Client: The target is a glutaredoxin domain-containing protein: MKKLVKFEQPGCTPCAMVSNYLKEELNVPHESVDVTVHPEFAAHYELASVPTVLLLEVAKQEDVIGEELGRSIKFNPEELDELVEKLRS

The starting design is an antibody Fv: VH: EVQLVQSGAEVKKPGSSVKVSCKASGGTFSNLTISWVRQAPGQGLEWMGVIFNINGKTNYAQKFQGRVTITADESTSTAYMELSSLRSEDTAVYYCARGGNENFLLGYLFYWGQGTLVTVSS VL: NFMLTQPHSVSESPGKTVTISCTRSSGSVSRYYYQWYQQRPGSAPTTVIYDDDKRPSGVPDRFSGSIDSSSNSASLTISGLKTEDEADYYCQSEDDSRRTLVFGGGTKLTVL

Here is the predicted structure of the unmutated complex.
């Protein structure tokens, strides 16, 4: 099953903008993960920055480890639109 | 206090290997993400690779694939970069660098070691 | 291969403003973050800008960063130029895979 996961950290203004865009413009759910609480995911996905949104293929809905199908960084509406198109396809 | 202290200068012959150490203090070593960057004399900065200490995962620039190995030893709070099959063009200052506190991400290089000169000469 | 291109050198008088460009060879500049490093002779680099436009603690506010989509470049701007600003400056971003880092070629700033 496919899901969106947004990696974030405290004080990240563009992280809030991404969540607002996904909710208000694209009307899709996502999971948020704080990399300062879960640095193992930053290492697993080799994250360079936050926000990073991953489209994942996971075995269970609660999973955060899965196959990366797409990635968006910064607040980037065009990339987010692409990820949601793949999510819905 | 964050500090990265590197091993001393080395003179090597072509075809040999060099292993540079980077001892970290300040913060939790197992949570660090440590990059290695080199600079040939009169030249720019060149990123070589990274280790994510939390799980030991490494990633290397394509130019160094097969010649570079980055490791970390939690018991001594020390990261290592080993470069094999040395050539004269590998003569450079080698830096370790890491992100700021609570920044486990690859993209930030806020704290830098003092640099280690490696000279490769015949 | 992906590149970040900087001018080799720039110069300007004390008190003036200088802008150093960093042009991305592939991908849209706005899809990536940019860092800037200052390096004085004989010293390790220090960070002056991260995440495009943020300053670390202790970096004067006369240093600023920006993104220009029309030229596909990031820029470092130093206003109120001082002689101590004379240094080499490097931009840095991630490659198109977002898994490795790439530095620009560096710019020597001379303050005359």
């Amino acid at each position: 099953m496919k899901k969106l996961v947004k990696f974030e950290q405290p004080g990240c203004t563009p992280c809030a903008m991404v969540s607002n865009y996904l909710k208000e413009e694209l009307n899709v759910p996502h999971e948020s993960v704080d990399v300062t609480v879960h640095p193992e995911f930053a290492a697993h996905y080799e994250l360079a920055s936050v926000p990073t949104v991953l489209l994942l293929e996971v075995a269970k809905q609660e999973d955060v480890i899965g196959e990366e199908l797409g990635r968006s960084i910064k607040f980037n509406p065009e990339e987010l639109d692409e990820l949601v198109e793949k999510l819905r396809s | 206090e964050v500090q990265l202290v590197q091993s001393g200068a080395e003179v090597k012959k072509p075809g040999s290997s060099v292993k540079v150490s980077c001892k970290a203090s300040g913060g939790t070593f197992s949570n660090l993400t440590i990059s290695w960057v080199r600079q040939a004399p009169g030249q720019g900065l060149e990123w070589m690779g990274v280790i994510f200490n939390i799980n030991g995962k490494t990633n290397y620039a394509q130019k160094f694939q097969g010649r570079v190995t980055i490791t970390a030893d939690e018991s001594t709070s020390t990261a290592y970069m080993e470069l094999s099959s040395l050539r004269s063009e590998d003569t450079a200052v080698y830096y370790c660098a890491r992100g700021g506190n609570e920044n486990f991400l690859l993209g930030y290089l806020f704290y830098w070691g003092q640099g280690t000169l490696v000279t490769v000469s015949s | 291969n992906f590149m970040l291109t900087q001018p080799h050198s720039v110069s300007e008088s004390p008190g003036k403003t200088v802008t150093i460009s960093c042009t991305r060879s592939s991908g849209s500049v706005s899809r990536y973050y940019y860092q800037w490093y200052q390096q004085r002779p004989g010293s390790a680099p220090t960070t002056v800008i991260y995440d495009d436009d943020k300053r670390p603690s202790g970096v004067p506010d006369r240093f600023s960063g920006s993104i220009d989509s029309s030229s596909n470049s990031a820029s470092l701007t130093i206003s109120g130029l001082k002689t101590e600003d004379e240094a080499d400056y490097y931009c840095q971003s991630e490659d198109d895979s977002r898994r490795t880092l790439v530095f620009g070629g560096g710019t020597k700033l001379t303050v005359l």

Consultant: All structures and outcomes here are predictions, with no measured affinities behind them.

Client: Numbering sequentially along the heavy chain (HC) and light chain (LC), what does LC Arg99 to Glu do?

Consultant: This CDR-L3 arginine forms salt bridges with target Glu46 and Glu68. The candidate ranks worse than the start. The bridges disappear, and the new carboxylate lies near Glu46, which probably repels it.

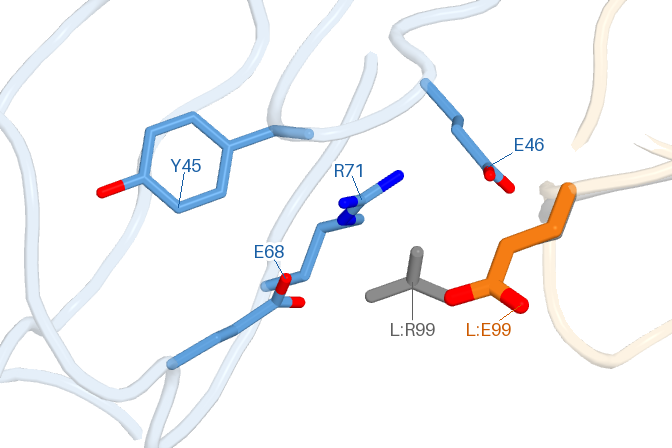
LC Arg99 (gray) to Glu (orange), with target Tyr45, Glu46, Glu68 and Arg71 (blue). These views use one predicted model apiece and draw its polar contacts as dashes; only those that persist from model to model count as bonds in the text.

Client: And LC Asp52 to Ile?

Consultant: In CDR-L2, the aspartate pairs with target Lys74. The ranking worsens. Isoleucine only grazes the lysine and cannot balance its charge, the likely cost. HC Ile54 also loses target Pro39.

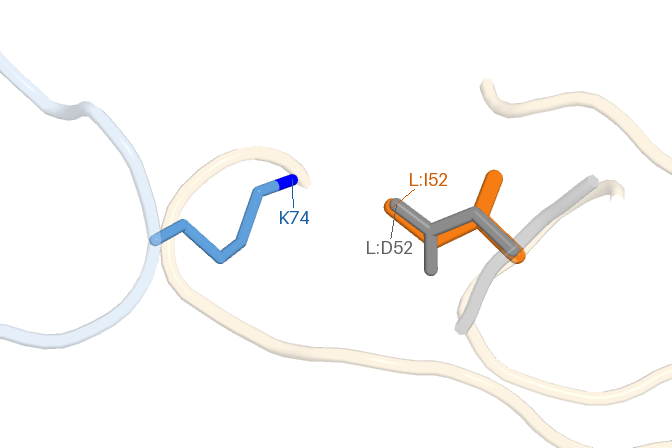
LC Asp52 to Ile, beside target Lys74.

Client: What about HC Asn55 to Tyr, Phe104 to Val and Leu105 to Asn together?

Consultant: Asn55 in CDR-H2 skims the target helix around Ala43. In CDR-H3, Phe104 rests on target Thr36 and Pro39, and Leu105 lies along the target loop from Leu47 to Val50. This combination ranks worse. Tyr55, Val104 and Asn105 meet target Ala43, Val35 and Ser49 respectively, while CDR-H2 loses hydrogen bonds to His44 and Glu46. Reduced loop coverage may matter, but the effects cannot be separated.

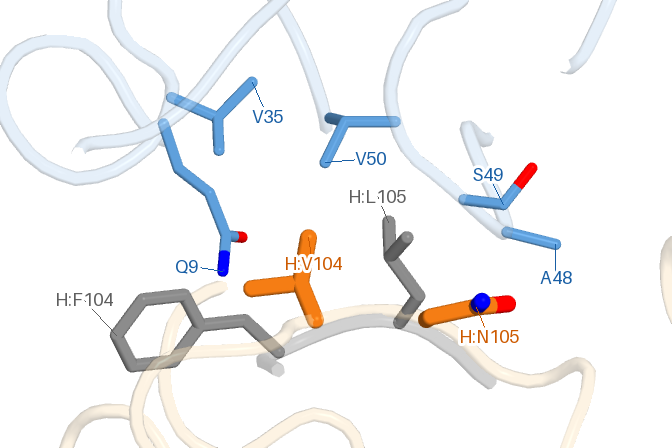
HC Leu105 to Asn and Phe104 to Val near target Val35 and Ser49, with the old binder overlaid on the new pose.

Client: How does HC Gly107 to Arg fare?

Consultant: This CDR-H3 glycine hydrogen-bonds to target Ala48, backbone to backbone. Arginine ranks worse. It bonds to Ala48 and lies against Ser49, but the main-chain pairing goes, as do bonds elsewhere to target Glu46 and Arg71. A side chain here may disturb the close fit.

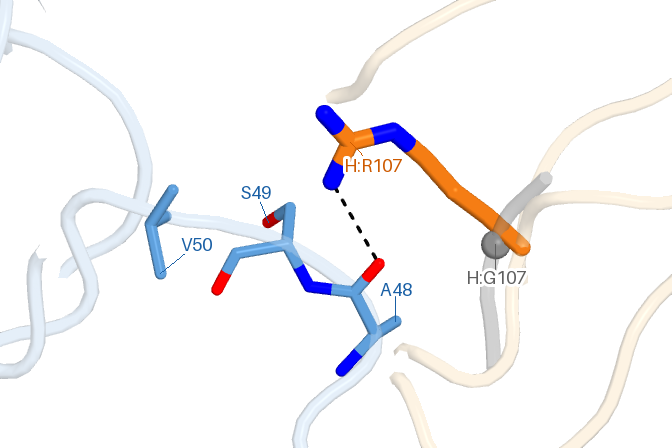
HC Gly107 to Arg, with target Ala48, Ser49 and Val50.

Client: And HC Asn31 to Tyr?

Consultant: The asparagine, in CDR-H1, has no lasting target contact. The ranking is about the same, so the start remains the working design. Tyrosine reaches target Pro39, and HC Phe104 picks up Val35, apparently to little benefit.

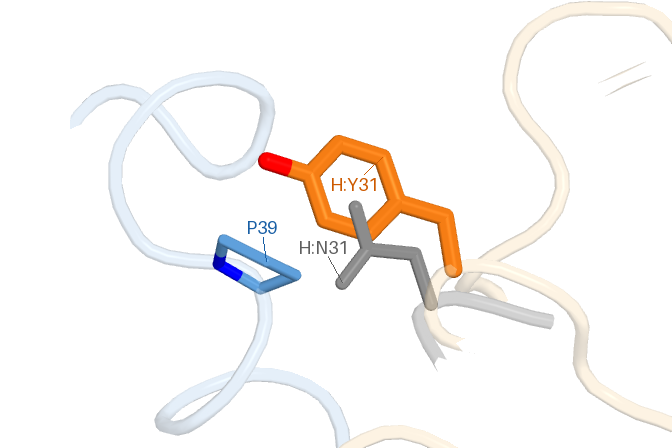
HC Asn31 to Tyr, near target Pro39.

Client: Suppose we combine HC Phe104 to Arg, HC Leu106 to Arg and LC Arg98 to Gly?

Consultant: Phe104 covers target Thr36 and Pro39, while Leu106 bonds to the Leu47 backbone and touches Ala48. Arg98 contacts target Arg71 and Ile73 and pairs with Glu79. The candidate comes out roughly level and is not kept. Arg104 merely brushes target Gln9, Arg106 bonds to the Glu46 backbone, and Gly98 bonds to Arg71 but loses the salt bridge. Gains elsewhere, including LC Glu94 bonding to target Ser49, may offset the losses.

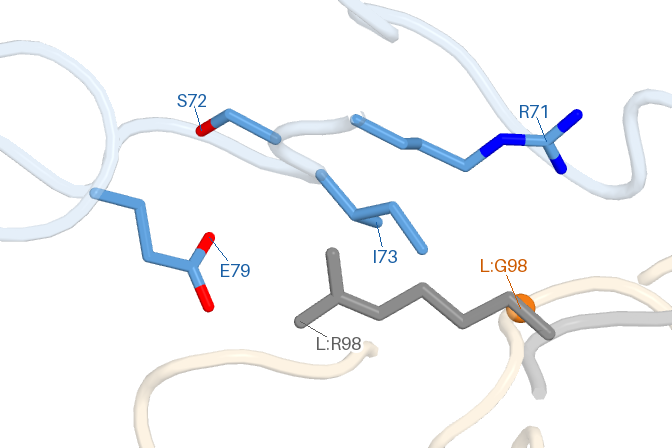
LC Arg98 to Gly, with target Arg71, Ile73 and Glu79.

Client: What of HC Phe52 to Asp with LC Tyr32 to Gly and LC Glu94 to Arg?

Consultant: Phe52 in CDR-H2 sits against target Ala43 and Glu46. The backbone of Tyr32 in CDR-L1 bonds to target Lys74, and Glu94 in CDR-L3 hardly reaches Ala48, Ser49 and Ile73. This set ranks far worse. No reliable complex is predicted, so contacts cannot assign the blame.

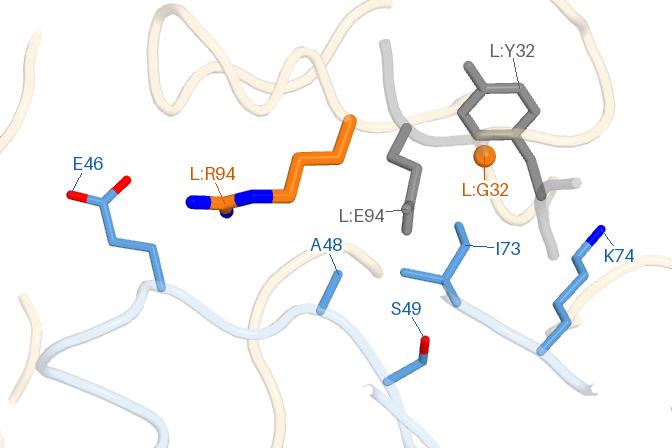
LC Glu94 to Arg and Tyr32 to Gly, with target Ala48, Ser49, Ile73 and Lys74.

Client: And HC Phe52 to Glu alone?

Consultant: That replaces the same ring over target Ala43 and Glu46. It too ranks far worse, with the binding geometry uncertain. An acid here probably sacrifices nonpolar packing and repels Glu46, which could also explain the previous candidate.

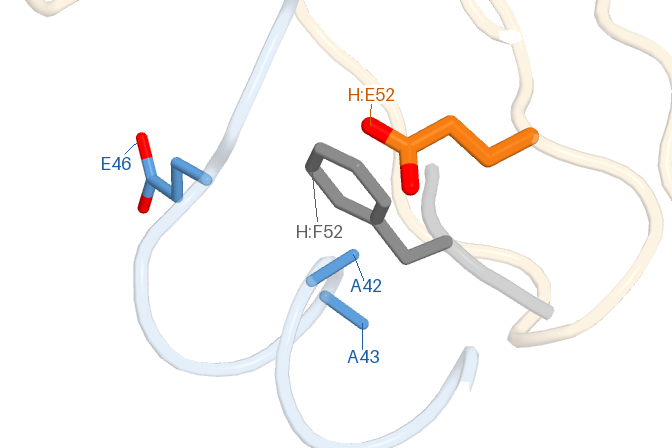
HC Phe52 to Glu, with target Ala42, Ala43 and Glu46.

Client: What does LC Glu94 to His do?

Consultant: The glutamate makes only glancing contact with target Ala48, Ser49 and Ile73. Histidine ranks far better and enters the working design. It settles against Ala48, although HC Leu106 loses that contact and hydrogen bonds to target Glu46 and Arg71 lapse. A largely neutral ring may suit the alanine's methyl group better than a charge does.

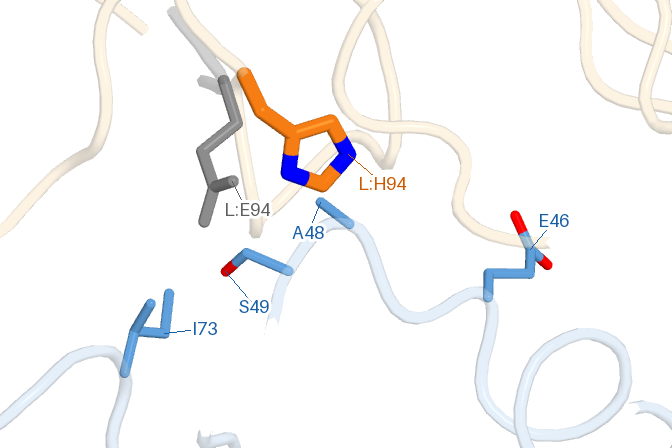
LC Glu94 to His, with target Ala48, Ser49 and Ile73.

Client: From there, HC Leu105 to Phe?

Consultant: Leucine now lines target Leu47, Ala48 and Ser49. The mutation ranks worse. The ring additionally reaches target Val35, Ala42 and Val50, but HC Gly107 loses its backbone bond to Ala48. The extra bulk seems to cost more in backbone fit than it gains in packing.

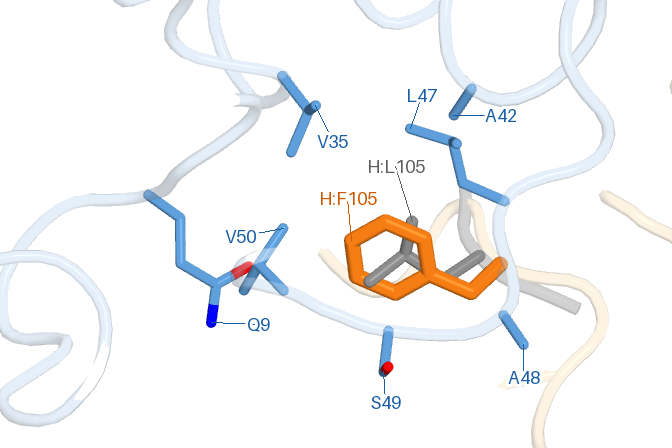
HC Leu105 to Phe, with target Val35, Ala42 and Leu47 through Val50.

Client: How about HC Phe104 to Ile, HC Leu105 to Gln and LC Arg99 to Gln?

Consultant: On the target, Phe104 touches Pro39, Leu105 covers Leu47 through Ser49, and Arg99 meets Glu46 and Glu68. The result ranks far worse and gives no trustworthy placement. Both candidates with a polar residue at HC 105 suffer, though neither isolates that mutation.

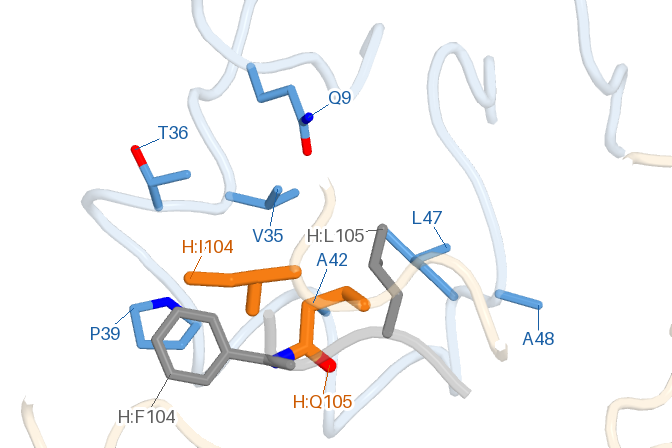
HC Leu105 to Gln and Phe104 to Ile, with target Pro39, Leu47 and Ala48.

Client: And HC Gly107 to Thr?

Consultant: Glycine still pairs with the backbone of target Ala48. Threonine ranks worse than the working design. Like arginine, it bonds to Ala48 without preserving the main-chain pairing, suggesting that even a modest side chain is awkward here.

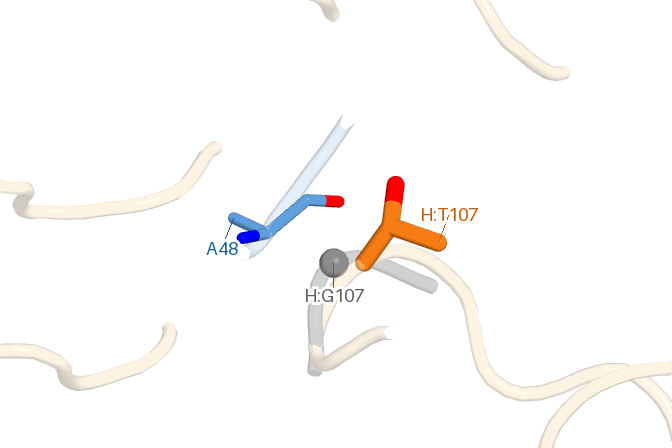
HC Gly107 to Thr, beside target Ala48.

Client: What happens with LC Tyr32 to Phe?

Consultant: The tyrosine leans on target Ile73, and its backbone bonds to Lys74. The ranking hardly moves, and tyrosine stays. Phenylalanine loses the Ile73 contact but keeps the backbone bond, so the hydroxyl looks dispensable.

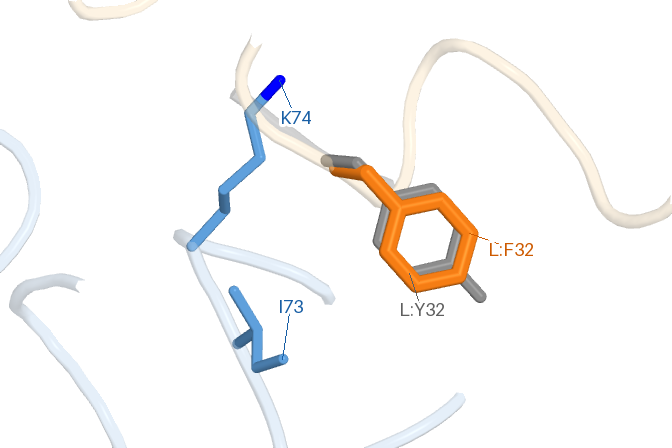
LC Tyr32 to Phe, with target Ile73 and Lys74.

Client: And HC Leu106 to Tyr?

Consultant: This leucine holds target Leu47 through a backbone hydrogen bond. The candidate ranks better and becomes the working design. Tyrosine keeps that bond and spreads over Glu46, Leu47 and Ala48. HC Leu105 also regains target Val50, and LC Arg99 bonds to the Tyr45 backbone. The ring probably helps by adding packing while preserving the backbone pairing.

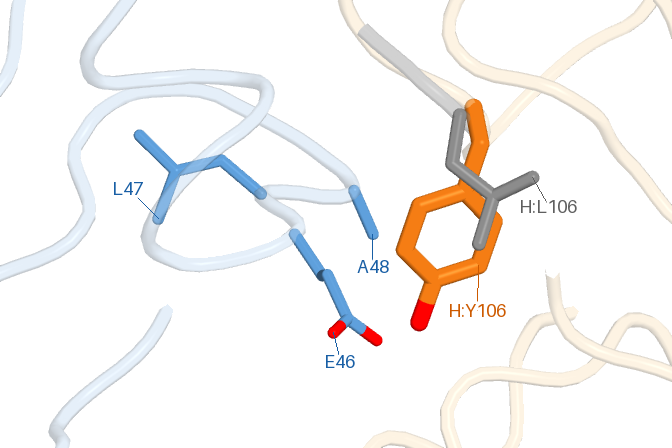
HC Leu106 to Tyr, with target Glu46, Leu47 and Ala48.

Client: How does LC Arg99 to Tyr compare?

Consultant: Besides that bond to target Tyr45, the arginine has salt bridges to Glu46 and Glu68. Tyrosine ranks worse. It contacts Glu46 and Ala48 and gains a backbone bond to Glu46, but the bridges vanish and HC Leu105 loses target Leu47 through Ser49. The ring may unsettle CDR-H3 by competing for the same loop.

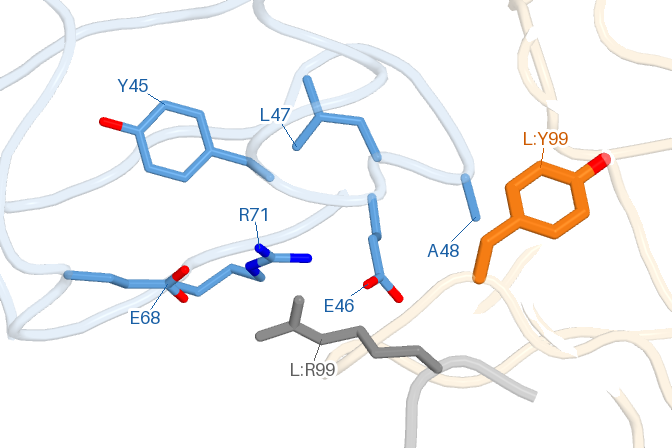
LC Arg99 to Tyr, with target Tyr45, Glu46, Ala48 and Glu68.

Client: What about LC Tyr33 to Asp?

Consultant: This CDR-L1 tyrosine lies against target Ser49 and Lys74 and bonds to the Val50 backbone. The candidate ranks worse. Aspartate gains a hydrogen bond to Ser49 and a salt bridge to Lys74, which apparently cannot replace the ring's packing and reach.

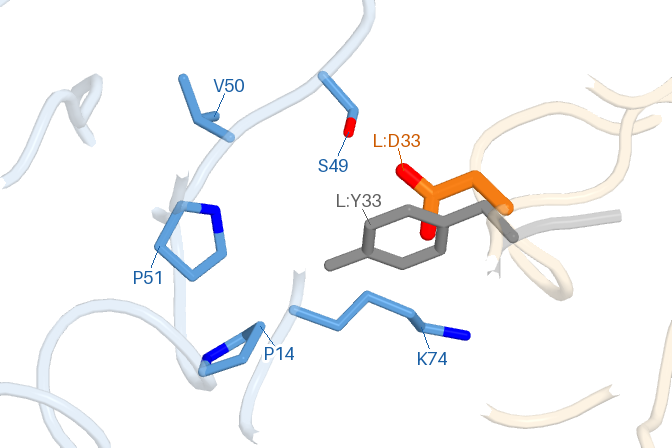
LC Tyr33 to Asp, with target Ser49, Val50 and Lys74.

Client: And HC Phe104 to Arg with LC His94 to Glu and LC Arg99 to Thr?

Consultant: On the target, Phe104 contacts Thr36 and Pro39, and His94 contacts Ala48 and Ile73. Arg99 engages target Tyr45, Glu46 and Glu68 but sits near the positive Arg71. The combination ranks better and is kept. Arg104 just reaches target Gln9, Glu94 skims Ser49 and Ile73, and Thr99 rests on Glu46. HC Phe52 adds target Ala42, and HC Lys57 bonds to the Ala43 backbone.

Threonine may relieve repulsion from Arg71 without glutamate's charge or tyrosine's bulk. Still, no mutation is isolated, and the contacts do not explain why giving up the helpful histidine is tolerated.

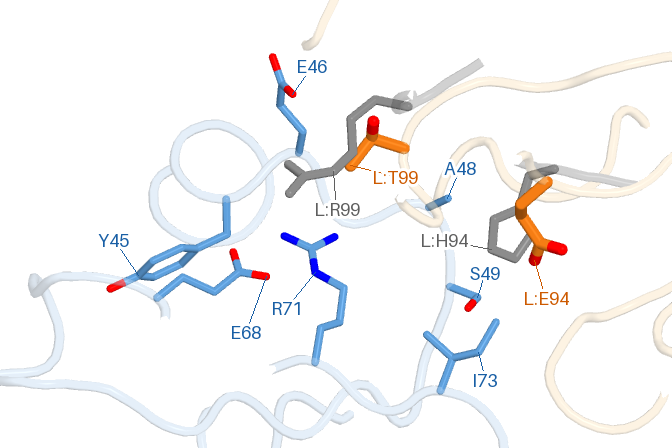
LC Arg99 to Thr and His94 to Glu, with target Glu46, Ser49, Arg71 and Ile73.

Client: Which design ranks highest overall?

Consultant: That last candidate, which ranks far better than the start: VH: EVQLVQSGAEVKKPGSSVKVSCKASGGTFSNLTISWVRQAPGQGLEWMGVIFNINGKTNYAQKFQGRVTITADESTSTAYMELSSLRSEDTAVYYCARGGNENRLYGYLFYWGQGTLVTVSS VL: NFMLTQPHSVSESPGKTVTISCTRSSGSVSRYYYQWYQQRPGSAPTTVIYDDDKRPSGVPDRFSGSIDSSSNSASLTISGLKTEDEADYYCQSEDDSRTTLVFGGGTKLTVL

It carries HC Phe104 to Arg, HC Leu106 to Tyr and LC Arg99 to Thr, with LC 94 back at glutamate.

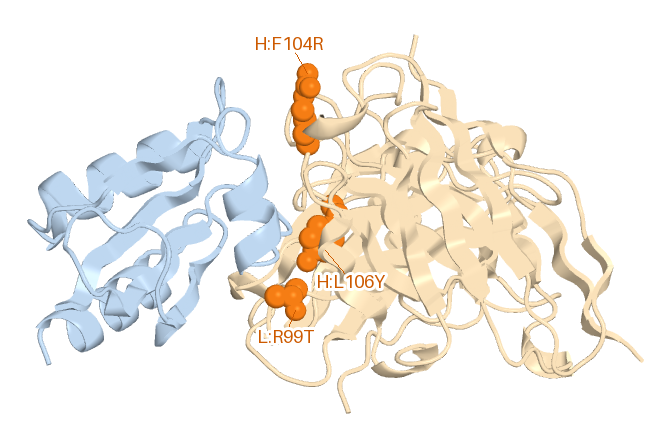
The final complex, with the target pale blue, the binder pale orange and side chains that differ from the start as orange spheres.

Client: So what does this target want from a binder?

Consultant: The predictions favor a close CDR-H3 fit along the target loop from Glu46 to Ser49: a moderately sized nonpolar leucine at HC 105, tyrosine at HC 106 for packing, and glycine at HC 107 for backbone pairing. They also favor aromatic rings at HC 52, against target Ala43 and Glu46, and at LC 33, against Ser49 and Lys74.

Complementary charges surround this core. LC Asp52 is favored opposite target Lys74. HC Lys57 pairs with target Glu46, and LC Arg31 and Arg98 with the acidic helix around Glu79, though none of these basic residues is tested alone. LC 99 accommodates arginine or, in the final combination, threonine. Histidine at LC 94 is favored as a single mutation but is not essential, and HC 104 need not be aromatic.

The predictions argue against acids at HC 52, LC 33 or LC 99, a side chain at HC 107, rings at HC 105 or LC 99 and, less certainly, polar residues at HC 105. Added contacts seem to improve predicted binding only when the fit along the central target loop survives.